# A minibinder interface on a CopG family transcriptional regulator

The surface covered by the binder consists of two helical stretches and their connecting loop on a CopG family transcriptional regulator from Acidobacteriota. It is largely hydrophobic, with histidines and charged side chains set among the nonpolar ones. The binder is a helical protein of 92 residues.

Target sequence: MTLSPEQEAQLQRIARRTGRNTETLAQEAIDHLLEHEERFIEAVEKGLASLDRGEFISHQEVKRRIESLLES

Starting binder sequence: SDKIVEKVVKIIEEVAEKGDGDLQKKAKKLIKLLKKLYKKRNKKVPMKKIRKLAKLFLDFSEQVLETQGDLEQMQIPYPFMLVFISNLVDNQ

Structure prediction before any mutation:
């Protein structure tokens, strides 16, 4: 896996400013992204499994939840 | 992850095919914005675009309910849209 010149330069700048190792910083960034993606996928899959168990959500309830999310 | 959005898009298209041209037009607008924002799911996205996505989805879903009456086939889009919109808002 290769980084772009811009990505590598940004890592080096962050490393210098924080006193951190560039390899460790890159590994932590990848871990964070992968954890975020896994949580997103798991949440979607749980919602789909709920439908398979017959736990439906009405249009009115979905609308209420979306409107609540947007007010935050 | 890309397989999930492809399934959601296919479901929206299949439901729209059962409707009239107005419903199909709404589906195309929804799908276009959905794909665009899905590519940016890990980035900060303007709230205006998040609100537009929500409006397009709710308008589409409401018209399906009014004209076809069967929302069970759209349940996959509901869980996805709730999680997806929440994710976009959380990135703010």
């Amino acid at each position: 896996m290769t980084l772009s010149p811009e990505q590598e330069a940004q890592l080096q700048r962050i490393a210098r400013r924080t006193g951190r190792n560039t390899e460790t910083l890159a590994q932590e960034a990848i871990d964070h992204l992968l954890e975020h993606e896994e949580r997103f996928i798991e949440a979607v899959e749980k919602g789909l499994a709920s439908l398979d168990r017959g736990e439906f959500i009405s249009h009115q309830e979905v609308k209420r939840r979306i409107e609540s999310l947007l007010e935050s | 992850s890309d397989k999930i959005v492809e399934k959601v898009v296919k479901i929206i298209e299949e439901v729209a095919e059962k409707g009239d041209g107005d419903l199909q037009k709404k589906a195309k607008k929804l799908i276009k914005l959905l794909k665009k924002l899905y590519k940016k799911r890990n980035k900060k996205v303007p709230m205006k675009k998040i609100r537009k996505l929500a409006k397009l989805f709710l308008d589409f879903s409401e018209q399906v309910l009014e004209t076809q009456g069967d929302l069970e086939q759209m349940q996959i889009p509901y869980p996805f849209m709730l999680v997806f919109i929440s994710n976009l808002v959380d990135n703010q």

All structures and binding effects described here are computed predictions, and none is an experimental observation. Each variant is made from, and compared with, the best design so far, called the incumbent. Target residues are always labelled as such, and all others belong to the binder.

## The loop at target Glu37 and the helices around target His59

The first variant changes Asn42 to His and Glu62 to Gln. Here the pair raises predicted binding. In the loop, His42 keeps the contact with target Leu33 and the hydrogen bond to target Glu37, against which it now also packs, but gives up a bond to target His36. In helix 3, Gln62 adds a hydrogen bond to target His59. Either change may be responsible, and both pass into the new incumbent.

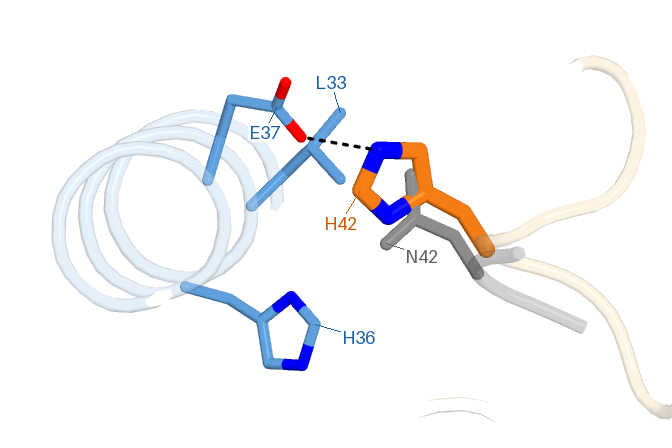
Asn42 to His beside target Leu33, His36 and Glu37, with the old side chain gray, the new one orange and target residues blue. These views use one predicted model apiece and draw its polar contacts as dashes; some don't hold up in repeat predictions, and the text doesn't count them.

When Ser1 to Asn and Tyr38 to Gln are introduced, the modelled complex is far weaker. Tyr38, in helix 2, rests against target Phe40, whereas glutamine finds no lasting partner. Asn1 and Arg41 reach that ring instead, and Ile4 leaves target Ile41. The penalty may reflect this wider rearrangement as much as the missing tyrosine.

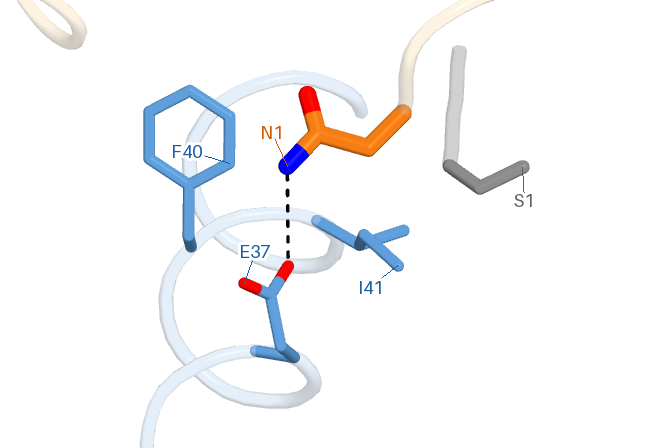
Ser1 to Asn, with target Glu37, Phe40 and Ile41.

Computed against the incumbent, Arg51 to Val with Leu82 to Val is about flat for binding and is not retained. Val51 in helix 3 still meets target Leu70, while Val82 in helix 4 keeps target Ile66 but loses target Arg65. Shorter side chains appear adequate at this end of the site.

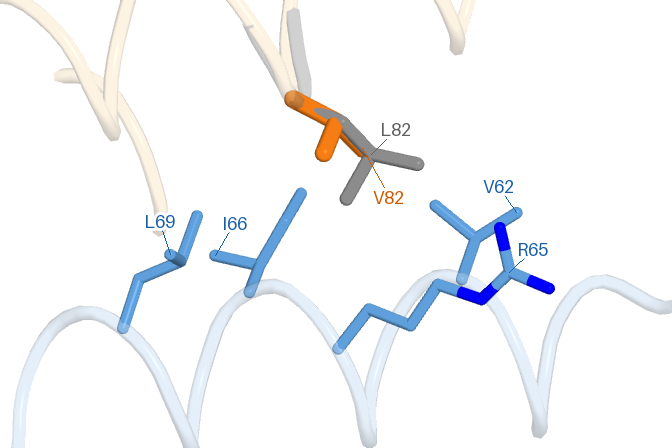
Leu82 to Val, with target Val62, Arg65, Ile66 and Leu69.

Per the model, Tyr38 to Ile with Leu58 to Asn probably leaves affinity much as it is, so the incumbent stands. Ile38 loses target Phe40. In helix 3, Leu58 spans target His59, Lys63 and Ile66, of which asparagine keeps only the lysine. New contacts, from Met47 to target Leu70 and Leu65 to target His59, may compensate.

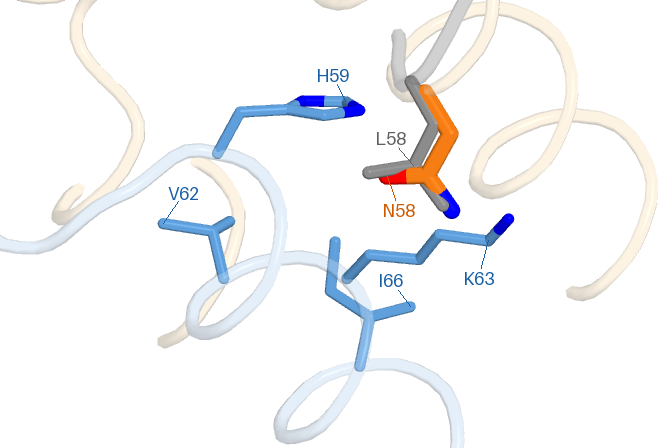
Leu58 to Asn, with target His59, Val62, Lys63 and Ile66.

In the next variant, Ser61 to Gly and Gln62 to Glu render the binder less adherent in the prediction. Both helix 3 positions lose their hydrogen bonds to target His59, although Tyr78 gains one. The lost bonds are a plausible cause, and glycine may also loosen the helix.

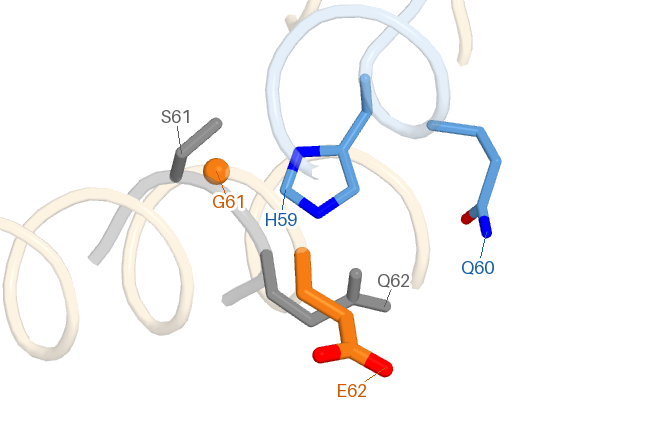
Gln62 to Glu and Ser61 to Gly, with target His59 and Gln60.

## Target Phe40 and the surface extending to target Ile66

If Met47 to Val and Phe80 to Met were adopted, binding would be expected to suffer severely. Met47 in helix 3 only grazes target Leu70, whereas Phe80 in helix 4 lies against target Phe40 and Val44, making loss of the ring the likelier cause. The variant cannot be placed reliably on the target, so its contacts are unknown.

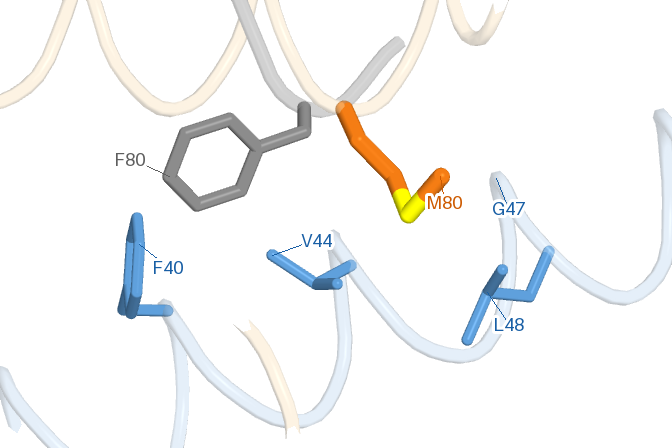
Phe80 to Met, with target Phe40, Val44, Gly47 and Leu48.

Here Ser61 to Leu and Gln73 to His keep predicted binding roughly steady, and neither is carried forward. Leu61 replaces the hydrogen bond to target His59 with packing, while His73 in helix 4 lets go of that residue. Gln75 gains target Leu51 and Phe56, perhaps offsetting the losses.

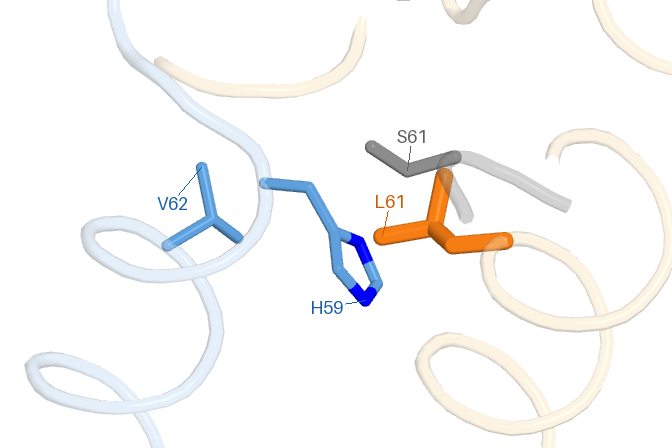
Ser61 to Leu, with target His59 and Val62.

When Ala54 to Gln and Phe84 to Tyr are introduced, the predicted complex is much weaker and has no dependable geometry. In the incumbent, Ala54 of helix 3 lightly brushes target Ile66 and Leu70, and Phe84 of helix 4 meets target Phe40. Both changes add bulk and polarity beside nonpolar surface, and either could disturb the fit.

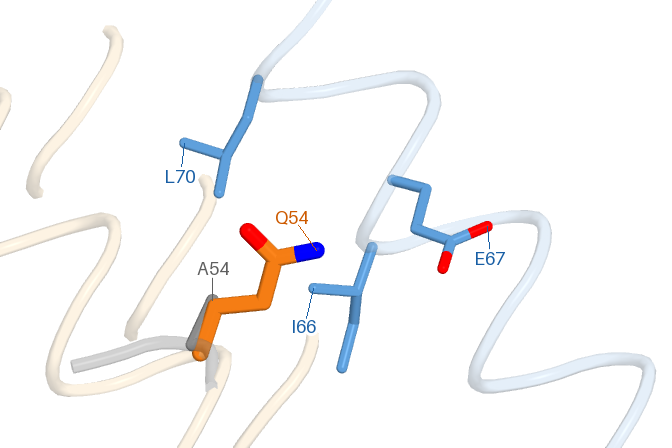
Ala54 to Gln, with target Ile66, Glu67 and Leu70.

Computed against the incumbent, Arg41 to Glu with Met74 to Phe is negative for binding. The loop's salt bridge to target Glu37 gives way to two neighbouring negative charges, with Glu41 lying against target His36. Repulsion is a reasonable explanation, although Phe74 in helix 4 also loses the methionine's contact with target Phe56.

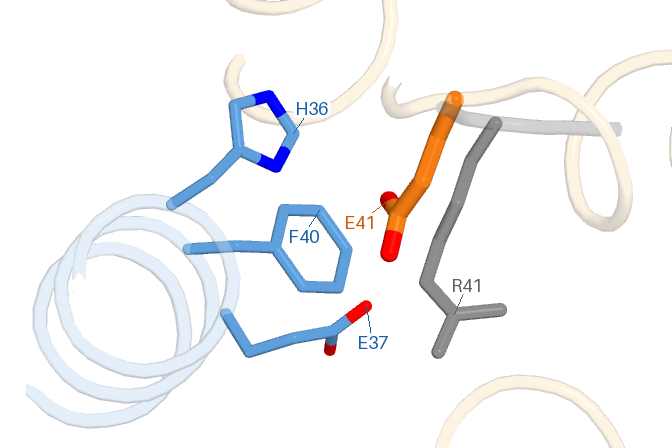
Arg41 to Glu, with target His36, Glu37 and Phe40.

According to the model, Leu58 to Met with Phe80 to Tyr probably lowers affinity. Met58 holds target Lys63 and Ile66 but loses target His59. Tyr80 retains target Phe40 and Val44, while Tyr38 parts from the former. The added hydroxyl may suit this nonpolar patch poorly, but the contacts do not settle the cause.

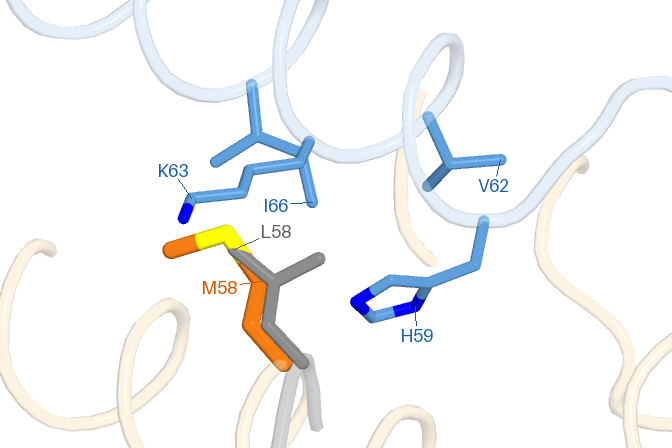
Leu58 to Met, with target His59, Val62, Lys63 and Ile66.

In another variant, Leu58 to Ala and Val83 to Lys leave the binder with a far poorer predicted hold on the target. No trustworthy arrangement emerges. Val83, in helix 4, ordinarily nestles among target Phe40, Ala43 and Val44, where lysine would probably bury a charge. Alanine also removes most of the side chain at position 58.

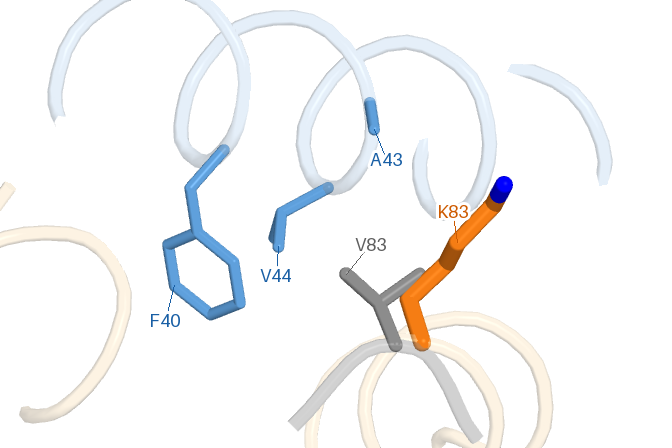
Val83 to Lys, with target Phe40, Ala43 and Val44.

If Leu58 to Met and Val83 to Leu were made together, predicted binding would be badly compromised. Again the binder's placement is uncertain. Because Met58 permits a defined complex alongside Tyr80, suspicion falls on Leu83. Hydrophobicity alone may be insufficient there, since leucine branches farther from the backbone than valine and fills a different space.

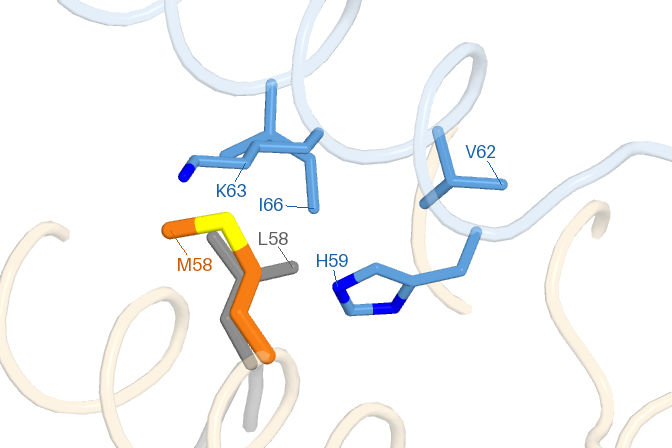
Leu58 to Met, shown beside target His59, Val62, Lys63 and Ile66.

## The target helix from Leu33 to Leu51

Here Arg41 to Phe and His42 to Gly sharply lower predicted binding. Phe41 lies against target Glu37 and Phe40 but cannot form the salt bridge, and Gly42 gives up both target Leu33 and the hydrogen bond to target Glu37. Nonpolar contact seems a poor substitute for the loop's polar interactions.

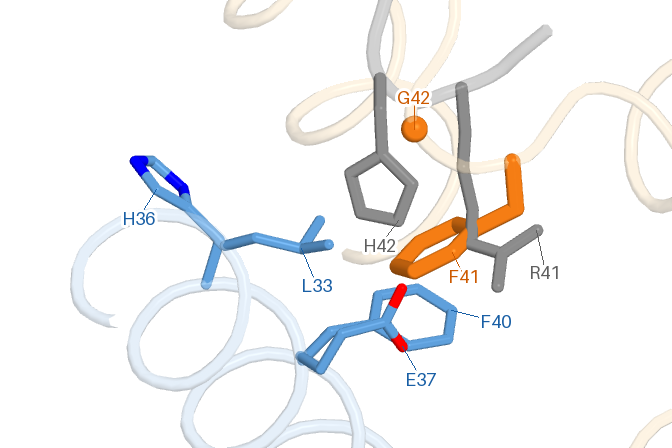
Arg41 to Phe and His42 to Gly, with target Leu33, His36, Glu37 and Phe40.

When Ile4 to Asp and Met74 to Phe are introduced, the computed complex is far weaker. Position 4, in helix 1, shifts from target Ile41 to target Val44 and Leu48, while Phe74 this time keeps target Phe56. Placing a carboxylate on hydrophobic surface may cost more than a new salt bridge from Lys7 to target Asp52 returns.

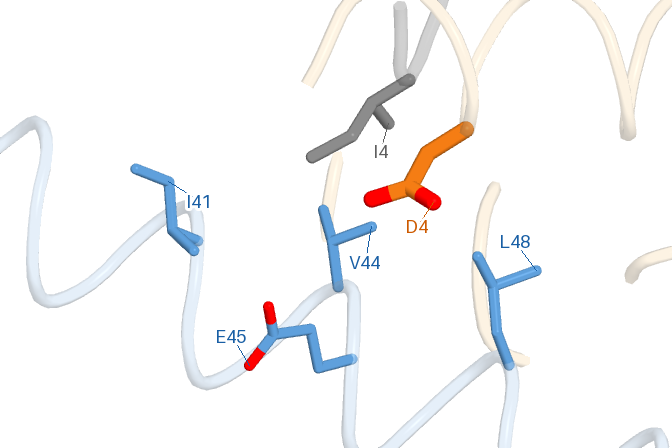
Ile4 to Asp, with target Ile41, Val44, Glu45 and Leu48.

Computed against the incumbent, Pro79 to Val with Val83 to Ile is positive for binding, and this variant becomes the incumbent. Both helix 4 positions keep their partners: target Gly47 and Leu51 for Val79, and target Phe40, Ala43 and Val44 for Ile83. Unlike leucine, isoleucine enlarges valine while preserving its branch at the beta carbon, which may improve the fit. Replacing proline may also steady the helix, and the two contributions cannot be separated.

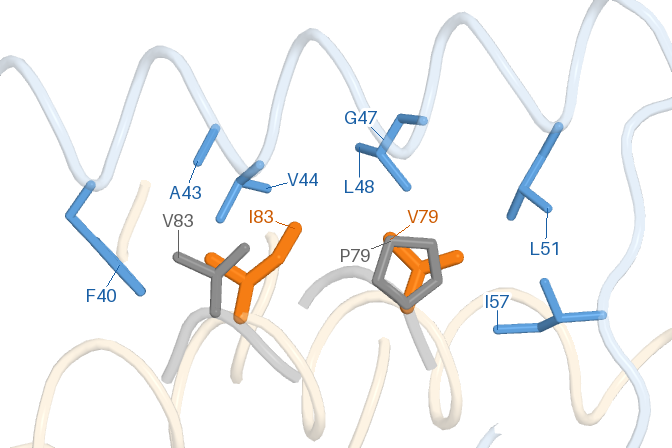
Val83 to Ile and Pro79 to Val, with target Phe40, Ala43, Val44, Gly47, Leu48, Leu51 and Ile57.

## The patches around target Val62 and Val44

Per the model, Phe57 to Asn with Ser61 to Leu probably reduces affinity. Position 57, in helix 3, only skims the target before and after. Leu61 loses the hydrogen bond to target His59 and now scarcely reaches it. Since Leu61 is tolerated in an earlier pairing, its poorer packing here or the loss of Phe57 could be responsible.

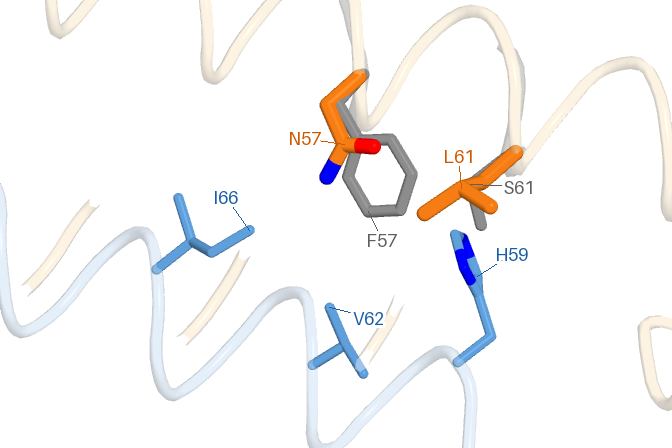
Ser61 to Leu and Phe57 to Asn, with target His59, Val62 and Ile66.

In the following variant, Ile4 to Asn and Phe84 to Leu give the binder a firmer predicted hold, and both join the incumbent. Position 4 moves from target Leu48 to target Val44, without the charge that aspartate brings. Leu84 preserves contact with target Phe40, which Arg41 now also touches. The smaller side chain may let the loop settle closer, though neither change is tested alone.

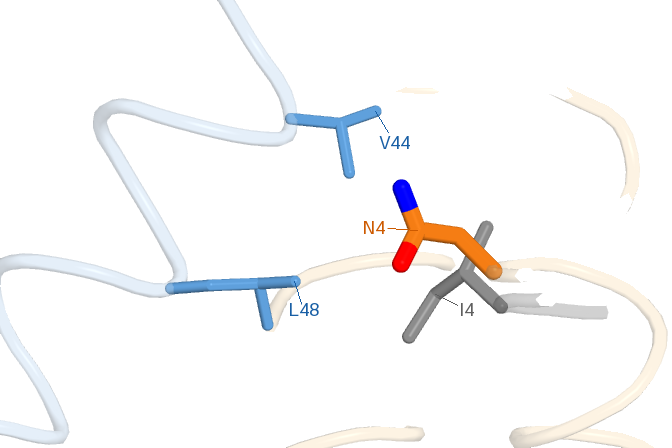
Ile4 to Asn, with target Val44 and Leu48.

If Ser1 to Gly and Leu82 to Gln were made, binding would be expected to stay about the same, so the incumbent remains. Gly1 loses only marginal contacts. Gln82 exchanges packing against target Val62, Arg65 and Ile66 for a hydrogen bond to that arginine, apparently an even trade.

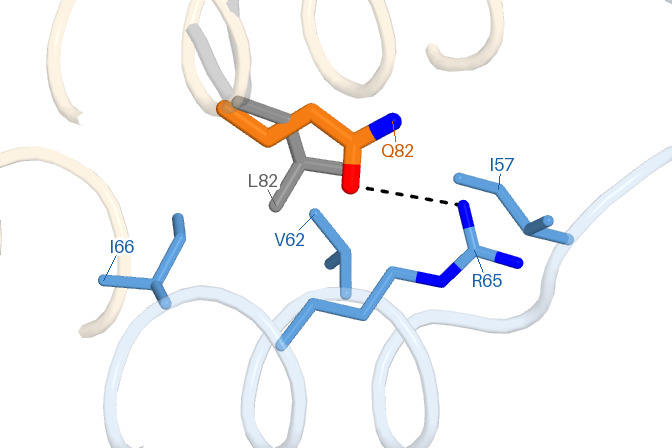
Leu82 to Gln, with target Ile57, Val62, Arg65 and Ile66.

## The interface as a whole

The best design carries Ile4 to Asn, Asn42 to His, Glu62 to Gln, Pro79 to Val, Val83 to Ile and Phe84 to Leu. Its predicted binding is far better than that of the starting design, and its interface is modelled with confidence.

Final binder sequence: SDKNVEKVVKIIEEVAEKGDGDLQKKAKKLIKLLKKLYKKRHKKVPMKKIRKLAKLFLDFSQQVLETQGDLEQMQIPYVFMLILISNLVDNQ

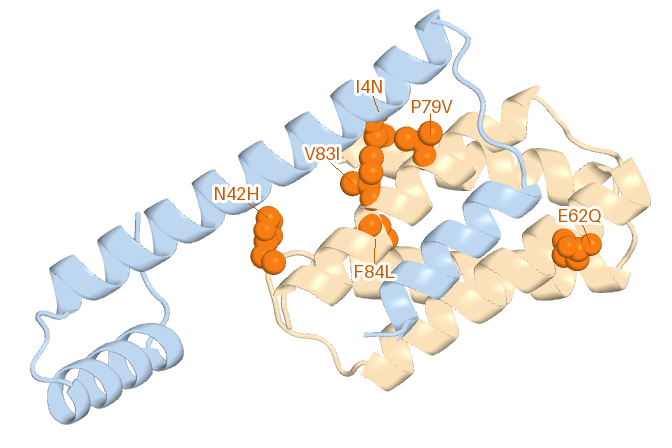
The final complex, with the target pale blue, the binder pale orange and side chains that differ from the start as orange spheres.

The predictions favor a closely fitted hydrophobic face on helix 4, laid along the target from Phe40 to Leu51: valine at 79, phenylalanine at 80, a beta-branched residue at 83 and leucine at 84. Polar contacts flank this core, with Arg41 and His42 engaging target Glu37, and Ser61 and Gln62 engaging target His59. Positions 51 and 82 appear more permissive.

Because the changes come in pairs, cautions about single positions remain inferences. The predictions disfavor negative charge at 4 or 41, lysine or leucine at 83, methionine or tyrosine at 80, added polar bulk at 54 and 84 together, and removal of the loop's polar bonds to the target.